Client: The target is large ribosomal subunit protein uL22 from Fibrobacterota: MQAVAKVKNVRYGVRKLRRVVDLVRGKSVAEAFAMLSILHTQTKGAPLVENALKSAVANFKQKSAGAVAVEELVIKTITADGATIMKRIHPRSQGRAFRIEKPLSHITVVVANKE

The starting antibody Fv, numbered sequentially along each chain, is: VH: QVQLVQSGAEVKKPGSSVKVSCKASGGILKILIISWVRQAPGQGLEWMGWIEPIYDDTNYAQKFQGRVIITADESSNTAYMELNSLKSEDTAVYYCAKDRDAGFDDDDDEDTGDLDIWGQGTMVTVSS VL: DIVLTQTPLSLPVSLGDQASISCRSSQSLLHSGGYNSLHWYLQKPGQSPKLLIYKASNRYSGVPDRFSGSGSGTDFTLKISRVEAEDLGVYFCSQVSESEIITFGAGTKLELK

A model of the two together, with the target as the first chain:
Amino acid sequence: MQAVAKVKNVRYGVRKLRRVVDLVRGKSVAEAFAMLSILHTQTKGAPLVENALKSAVANFKQKSAGAVAVEELVIKTITADGATIMKRIHPRSQGRAFRIEKPLSHITVVVANKE
Amino acid sequence: QVQLVQSGAEVKKPGSSVKVSCKASGGILKILIISWVRQAPGQGLEWMGWIEPIYDDTNYAQKFQGRVIITADESSNTAYMELNSLKSEDTAVYYCAKDRDAGFDDDDDEDTGDLDIWGQGTMVTVSS
Amino acid sequence: DIVLTQTPLSLPVSLGDQASISCRSSQSLLHSGGYNSLHWYLQKPGQSPKLLIYKASNRYSGVPDRFSGSGSGTDFTLKISRVEAEDLGVYFCSQVSESEIITFGAGTKLELK
């Protein structure tokens, strides 16, 4: 059994999110929450990934009617994706550089029970 | 807040190697970017290279290419800098430092290479 | 490599003075991401460097507002509006290239007259 959560339009850079995502990929849900708790003081990516993971776990609990303990769950798939954001400074606006928009990211989490 | 704690002072002979450690405390090293910077007595700061442990990616200053090896060990939460073929001009204090997480302060997606947390420094003396 | 030239190398002051330190780059530090990749550090005697200003003008957390950074392109300035005893030490500018190579200026020693 598995469950999915998708969190869209996160106002945080995809490269920074991917470091957190790559760190927790394939971990048990329990291990991932423990790591994310430590990371809250290191990166804003940690609470964002933690919230996505909580949503996936909640979806799993609903689908399984609470029949599977959280300790039996693993992260099957986790990804961070971003939209292309134009970062180039307009050449005709010489003398001052501007960022046009902050990048947006999407987090997808799939949790599954062990076997 | 993560802290970087470095190994103790070392005295080395010319031609030998030194390996300085930098342990992350209160954080997870694997997602940091760690730079090594040295300072000869009475002199300025000189960047040697960085490591991004999550991807096993390194970048070295041209001056040190071929002599420096920067590594990280996940299980000990420690980064290392090894400098080979030591000369007297390698006598310096060696610092590790981490990139600032721009996402906390200014919502910026990019790693801008400014170094916000520094280790206490490790004196390496190269003499006969 | 990009060379940073700091002036002056030594800056004698009295407490309460305004201080101004210049950093000039051999190439433009305007990054493709739209910011100036120029940072300022203070190293007090016997201590590790501490980040003061990042991206030319942003004060790092806990840095007093008497510190300000300005400039763009090749010319940058760090100002201290009222020097205090805790501000004494050596100030370094640094740059980070598009290829993520870091260089430092030679330093400016802020010291009492």

Consultant: Every structure and every effect on binding described here comes from computation rather than experiment.

Client: What does VH p.Asp101Glu do?

Consultant: Predicted affinity is essentially unchanged, so the starting design remains the baseline. At this CDR-H3 position, either acid hydrogen-bonds to target Tyr12 and Thr43 and rests against the threonine, suggesting that the extra methylene fits but adds nothing.

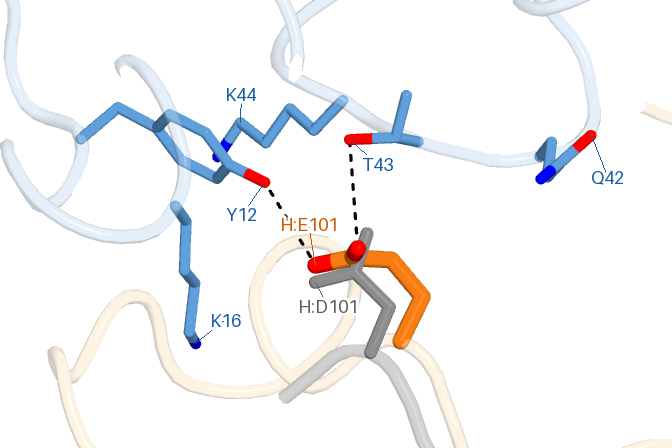
VH p.Asp101Glu, with the old side chain gray, the new one orange, and target Tyr12, Lys16, Gln42, Thr43 and Lys44 blue. Throughout, dashed lines are the polar contacts of just the one model drawn; the description keeps to bonds found in a majority of the models.

Client: And VH p.Arg100Leu with VH p.Thr112Glu?

Consultant: The calculation is indifferent, and neither is kept. Both CDR-H3 positions start without stable target contact, and only the leucine comes to graze target Lys16. VH Asp109 trades packing on target Pro103 for a hydrogen bond to the target Arg15 backbone, perhaps an even exchange.

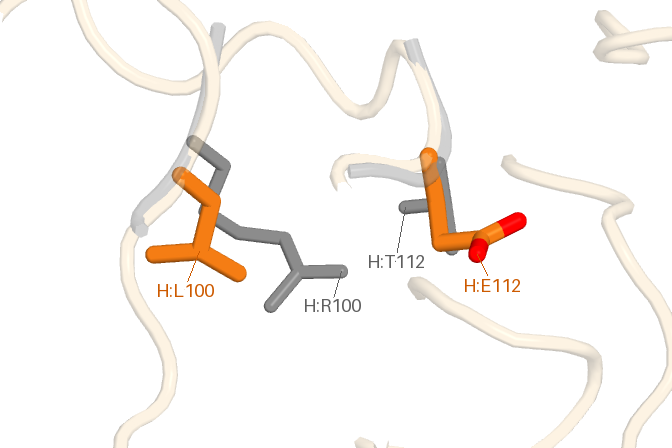
VH p.Arg100Leu and p.Thr112Glu, with no target residue near enough to draw.

Client: What about VL p.Gly33Asn?

Consultant: Modelled binding stays level, leaving the baseline unchanged. Unlike glycine, the CDR-L1 asparagine brushes target Arg88 and Ile100. However, VH Asp101 loses its hydrogen bond to target Tyr12, and VH Phe104 its packing against target Lys44.

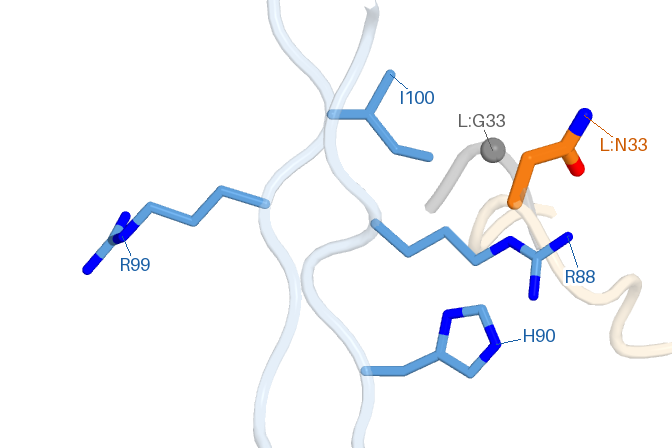
VL p.Gly33Asn near target Arg88, His90, Arg99 and Ile100.

Client: How does VH p.Asp109Leu fare?

Consultant: It is predicted to boost binding and becomes the baseline. This CDR-H3 residue keeps its contact with target Pro103 and exchanges target Gly13 for Tyr12. A nonpolar side chain probably suits those rings better than a carboxylate, which is costly to strip of water.

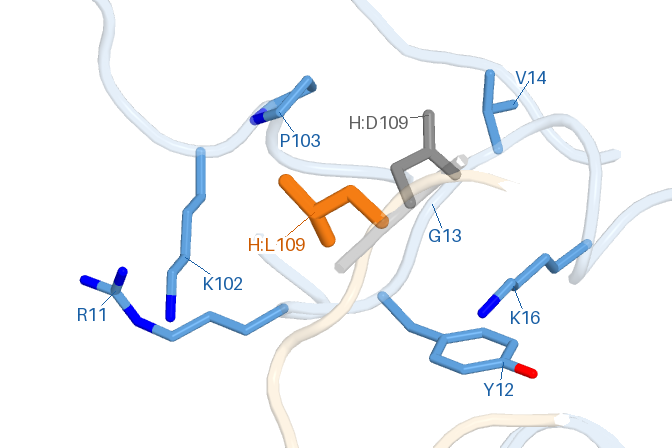
VH p.Asp109Leu beside target Tyr12, Gly13 and Pro103.

Client: What does VL p.Gly33Asn do on this baseline?

Consultant: Predicted affinity is lower, so glycine stays. The asparagine makes a glancing contact with target Ile100, and VH Asp107 gains a backbone hydrogen bond with target Lys102. These contacts don't explain the decline, but a mutation's effect can evidently depend on its background.

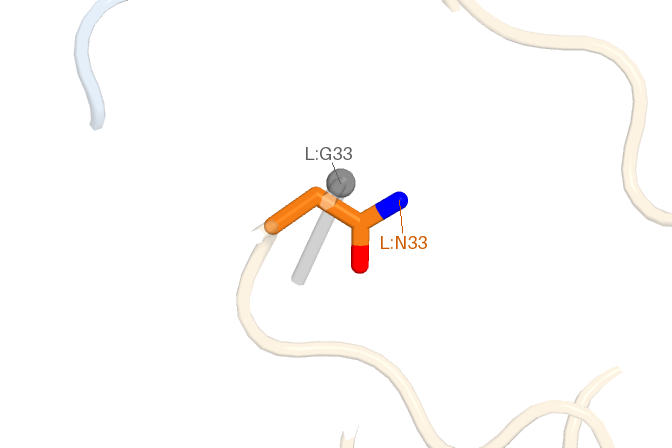
VL p.Gly33Asn, with no target residue within drawing range.

Client: What about VH p.Ala102Leu together with VH p.Leu109Phe?

Consultant: The modelled interaction gets stronger, and both are carried forward. VH Ala102 only skims target Lys16 and Lys44, whereas leucine settles against target Gln42 and Thr43. VH position 109 goes from touching target Tyr12 and Pro103 to covering target Arg11, Tyr12, Gly13, Lys102 and Leu104.

Neighboring VH Asp108 also gains packing on target Tyr12, a backbone hydrogen bond with target Gly13 and a salt bridge to target Lys44. Larger hydrophobic groups plausibly fill this surface better, though the credit cannot be divided between the mutations.

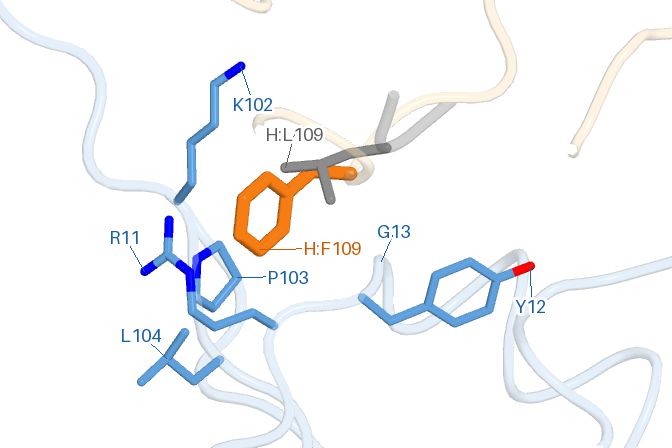
VH p.Leu109Phe among target Arg11, Tyr12, Gly13, Lys102, Pro103 and Leu104.

Client: And VH p.Asp101Gln with VL p.Ser32Trp?

Consultant: The calculation strongly disfavors the pair, and it is dropped. In this baseline, VH Asp101 forms a salt bridge with target Lys16 and hydrogen bonds with target Tyr12, Thr43 and the Lys44 backbone. Glutamine retains only packing on target Thr43. The tryptophan, replacing an unengaged serine, reaches target Ile100. The lost polar network is a likely cause, but neither mutation is isolated.

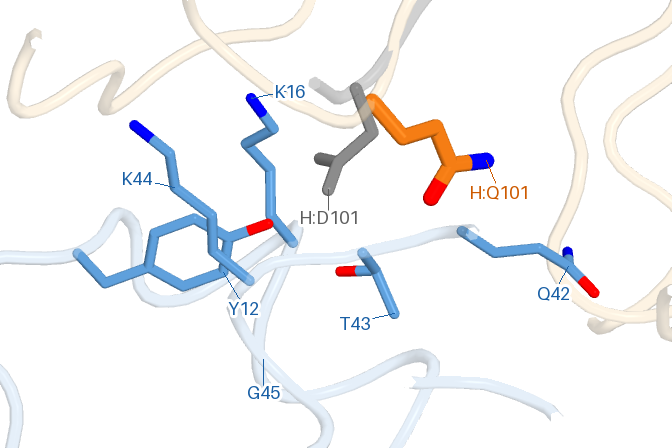
VH p.Asp101Gln with target Tyr12, Lys16, Thr43 and Lys44.

Client: What happens with VH p.Gly103Lys?

Consultant: It is predicted to diminish binding and is not kept. Glycine's backbone hydrogen bond to target Lys44 gives way to a faint contact. VH Asp101 loses its own bond to that residue, and VH Leu102 lifts off target Gln42 and Thr43. A long, positive side chain may unsettle CDR-H3 beside another lysine.

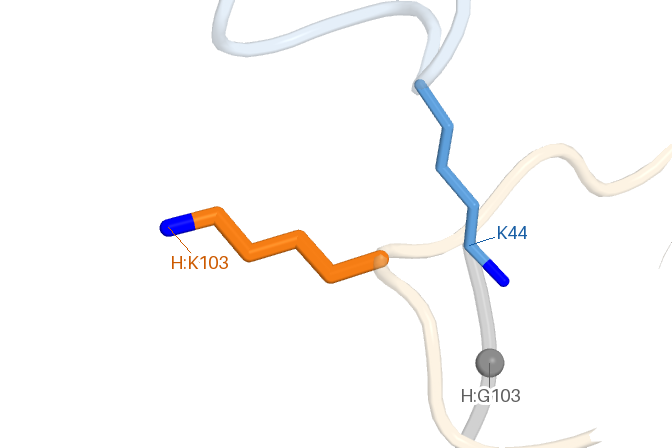
VH p.Gly103Lys near target Lys44, with the old binder overlaid on the new pose.

Client: How about VH p.Asp107Tyr plus VL p.Ser32Gly?

Consultant: Predicted affinity is much lower, so the baseline stands. Tyrosine lies against target Arg11, Tyr12, Lys102 and Pro103 and bonds to that lysine's backbone, but forfeits aspartate's salt bridge to it. The VL glycine newly grazes target Phe98, Arg99 and Ile100. The binder moves, and VH Phe109 loses target Arg11 and Tyr12. The two aromatic rings may compete for one surface, although the VL mutation could also contribute.

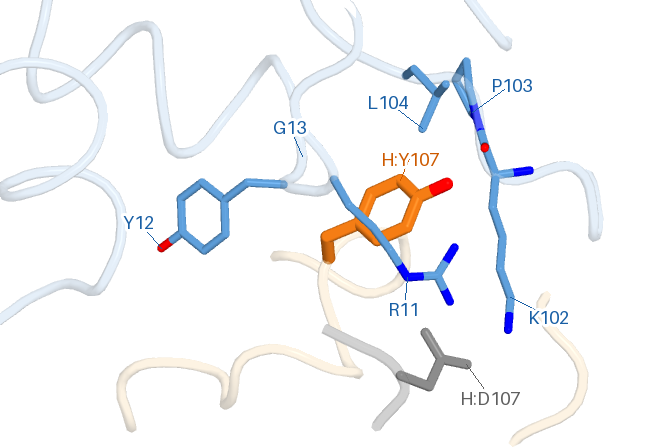
VH p.Asp107Tyr by target Arg11, Tyr12, Lys102 and Pro103, with the old binder overlaid on the new pose.

Client: And VH p.Phe109Pro?

Consultant: The modelled interaction gets far weaker, and phenylalanine stays. Its broad contact shrinks to a light touch on target Gly13 and Pro103, while VH Ile31 and Leu32 lose target Gln42. Proline presumably cannot cover the same area, and it may also constrain the loop.

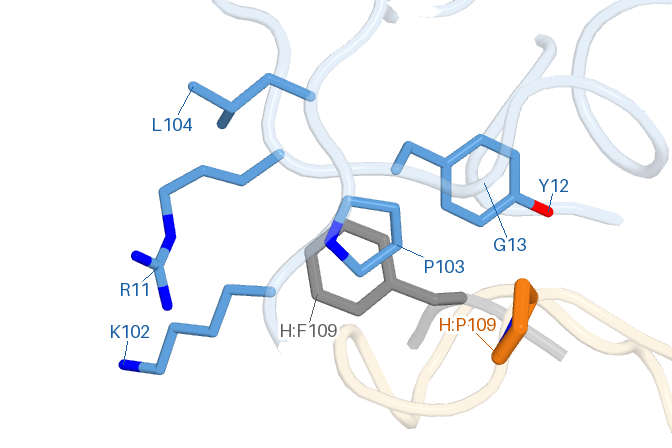
VH p.Phe109Pro facing target Arg11, Tyr12, Gly13 and Pro103.

Client: What of VH p.Gly103Phe with VH p.Phe109Leu?

Consultant: This variant is predicted to diminish binding sharply and is set aside. VH position 103 loses its backbone hydrogen bond and merely brushes target Thr41 and Lys44, while VH Leu109 packs only against target Pro103. VH Leu102 also loses target Thr43. Both mutations may hurt, but their shares are unknown.

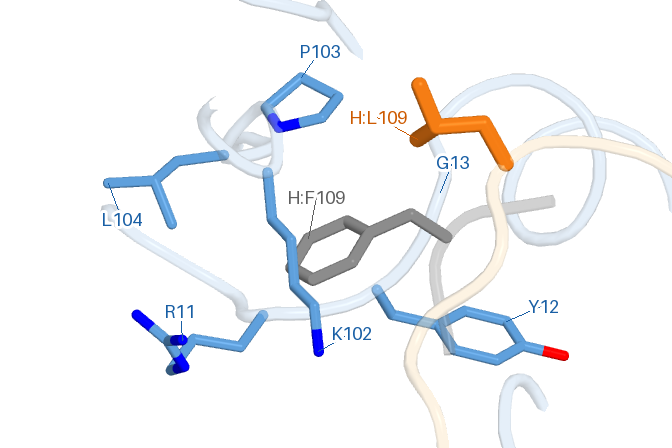
VH p.Phe109Leu with target Arg11, Tyr12, Pro103 and Leu104.

Client: What does VH p.Ile31Met do alongside VL p.Ser32Trp?

Consultant: The pair is heavily disfavored by the calculation and discarded. VH Ile31, in CDR-H1, normally nestles against target Arg19, Leu23, Leu39 and Gln42, while VL Ser32 has no lasting contact. The variant cannot be placed reliably on the target, so no contact explanation is available.

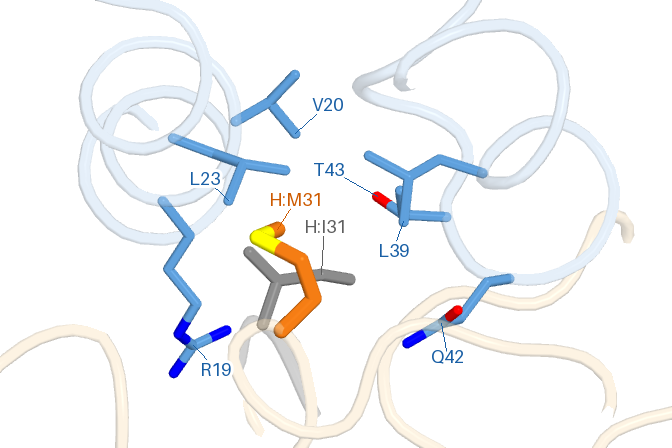
VH p.Ile31Met near target Arg19, Leu23, Leu39 and Gln42.

Client: And VH p.Asp111Gly?

Consultant: Predicted affinity falls steeply, so the baseline holds. This CDR-H3 aspartate forms a salt bridge with target Arg19, whereas glycine makes no persistent contact. The binder shifts, with VH Ile31 leaving target Leu23 and Gln42 for Val20. The charge pair probably helps position the Fv.

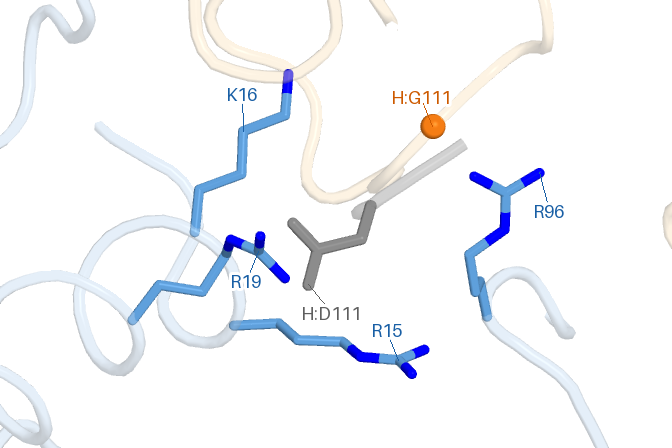
VH p.Asp111Gly with target Arg15, Lys16, Arg19 and Arg96.

Client: How does VH p.Tyr55Leu compare?

Consultant: Modelled binding is much weaker, and tyrosine is retained. From CDR-H2, it both leans on and hydrogen-bonds to target Asp22, which leucine hardly reaches. The salt bridge between VH Asp107 and target Lys102 also disappears. Tyrosine's length and hydroxyl seem to offer what hydrophobicity alone cannot.

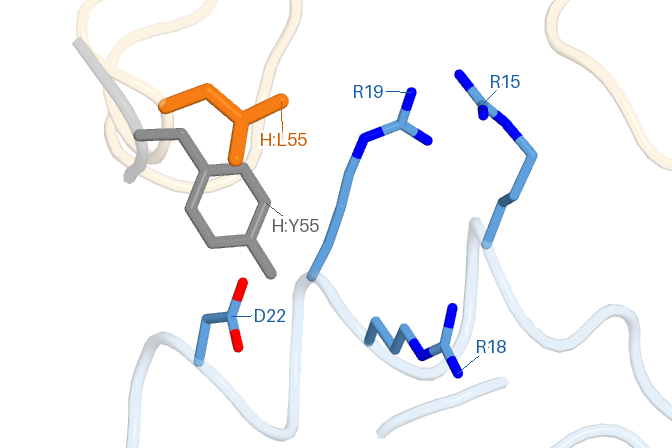
VH p.Tyr55Leu beside target Arg15, Arg18, Arg19 and Asp22.

Client: What about VH p.Ile31Val?

Consultant: The calculation finds no real difference, so isoleucine remains. Valine preserves the contacts with target Arg19, Leu23 and Leu39 but not Gln42, suggesting that a smaller branched residue suffices. VH Asp107 loses its salt bridge to target Lys102 here too, without apparent cost.

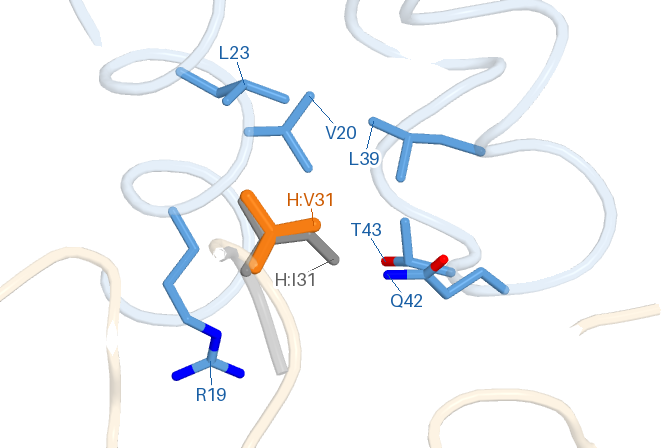
VH p.Ile31Val among target Arg19, Leu23, Leu39 and Gln42.

Client: And VH p.Asp107Trp?

Consultant: It is predicted to diminish binding greatly and is not adopted. Tryptophan still rests on target Lys102 but cannot pair with its charge. VH Ile31 loses target Leu23 and Gln42, and VH Leu32 also loses that glutamine. Since the valine variant tolerates losing the same salt bridge, added bulk disturbing the wider interface may matter more, which would also fit tyrosine at this position.

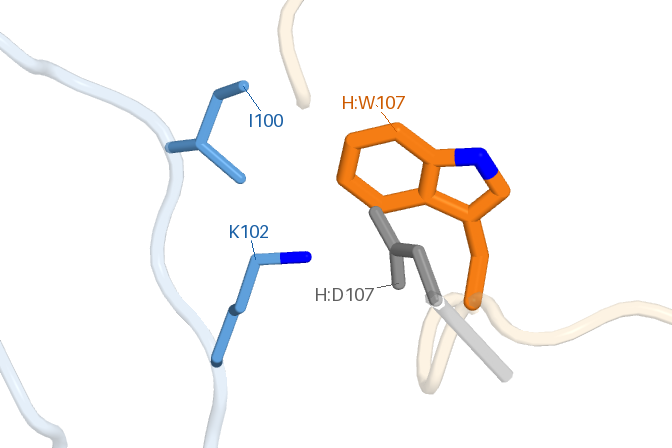
VH p.Asp107Trp next to target Ile100 and Lys102.

Client: What does VH p.Asp111Val do?

Consultant: Predicted affinity is far lower, and aspartate stays. Valine makes no stable contact in place of the salt bridge to target Arg19. The pose moves, and VH Glu52 and Tyr55 lose their packing on target Arg19 and Asp22, respectively. With glycine also disfavored here, the missing carboxylate is the likely common cause.

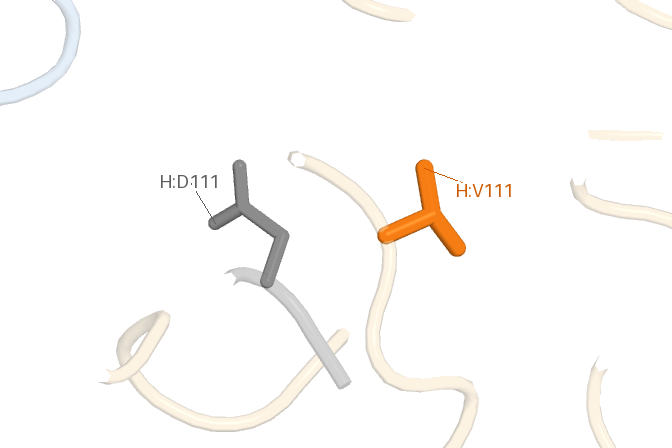
VH p.Asp111Val, with the old binder overlaid on the new pose and no target residue close enough to show.

Client: Which design comes out best overall?

Consultant: The one carrying VH p.Ala102Leu and VH p.Asp109Phe. Its predicted affinity is far higher than the starting design's, and its interface is modelled with confidence.

Its sequence is: VH: QVQLVQSGAEVKKPGSSVKVSCKASGGILKILIISWVRQAPGQGLEWMGWIEPIYDDTNYAQKFQGRVIITADESSNTAYMELNSLKSEDTAVYYCAKDRDLGFDDDDFEDTGDLDIWGQGTMVTVSS VL: DIVLTQTPLSLPVSLGDQASISCRSSQSLLHSGGYNSLHWYLQKPGQSPKLLIYKASNRYSGVPDRFSGSGSGTDFTLKISRVEAEDLGVYFCSQVSESEIITFGAGTKLELK

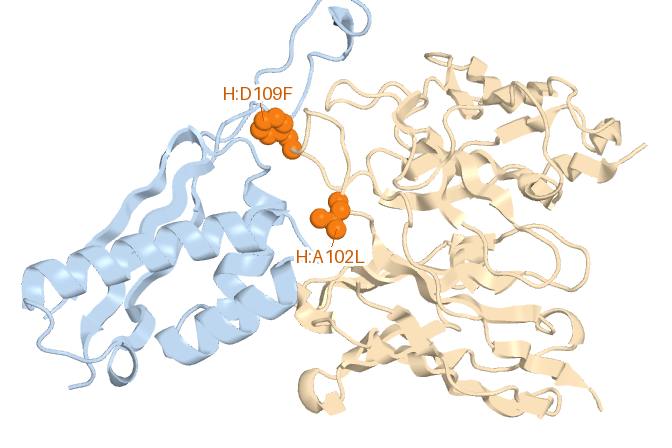
The final complex, with the target pale blue, the binder pale orange, and VH Leu102 and Phe109 as orange spheres.

Client: So what does this target want from a binder?

Consultant: The predictions favor hydrophobic packing set among acids that meet the target's basic residues. In CDR-H3, that means aromatic VH Phe109 on the target loops around Tyr12 and Leu104, together with aliphatic VH Leu102 against target Gln42 and Thr43. Among the acids, the clearest case is VH Asp111 opposite target Arg19. VH Asp101 and Asp108 both pair with target Lys16, and VH Glu52 with target Arg15 and Arg19, though their individual worth is less certain.

On the target's helices, the models favor a hydrogen-bonding tyrosine at VH position 55 and a branched aliphatic residue, isoleucine or valine, at VH position 31. VH Ile28 and Ile54, which no variant alters, add packing around target Leu23.

The predictions argue against removing the charge at VH position 111, putting proline at VH position 109 or a bulky aromatic at VH position 107, and replacing VH Gly103 with a large residue. None of the variants that add CDR-L1 contacts near target Ile100 is favored, so judge each new contact by what the rest of the interface keeps.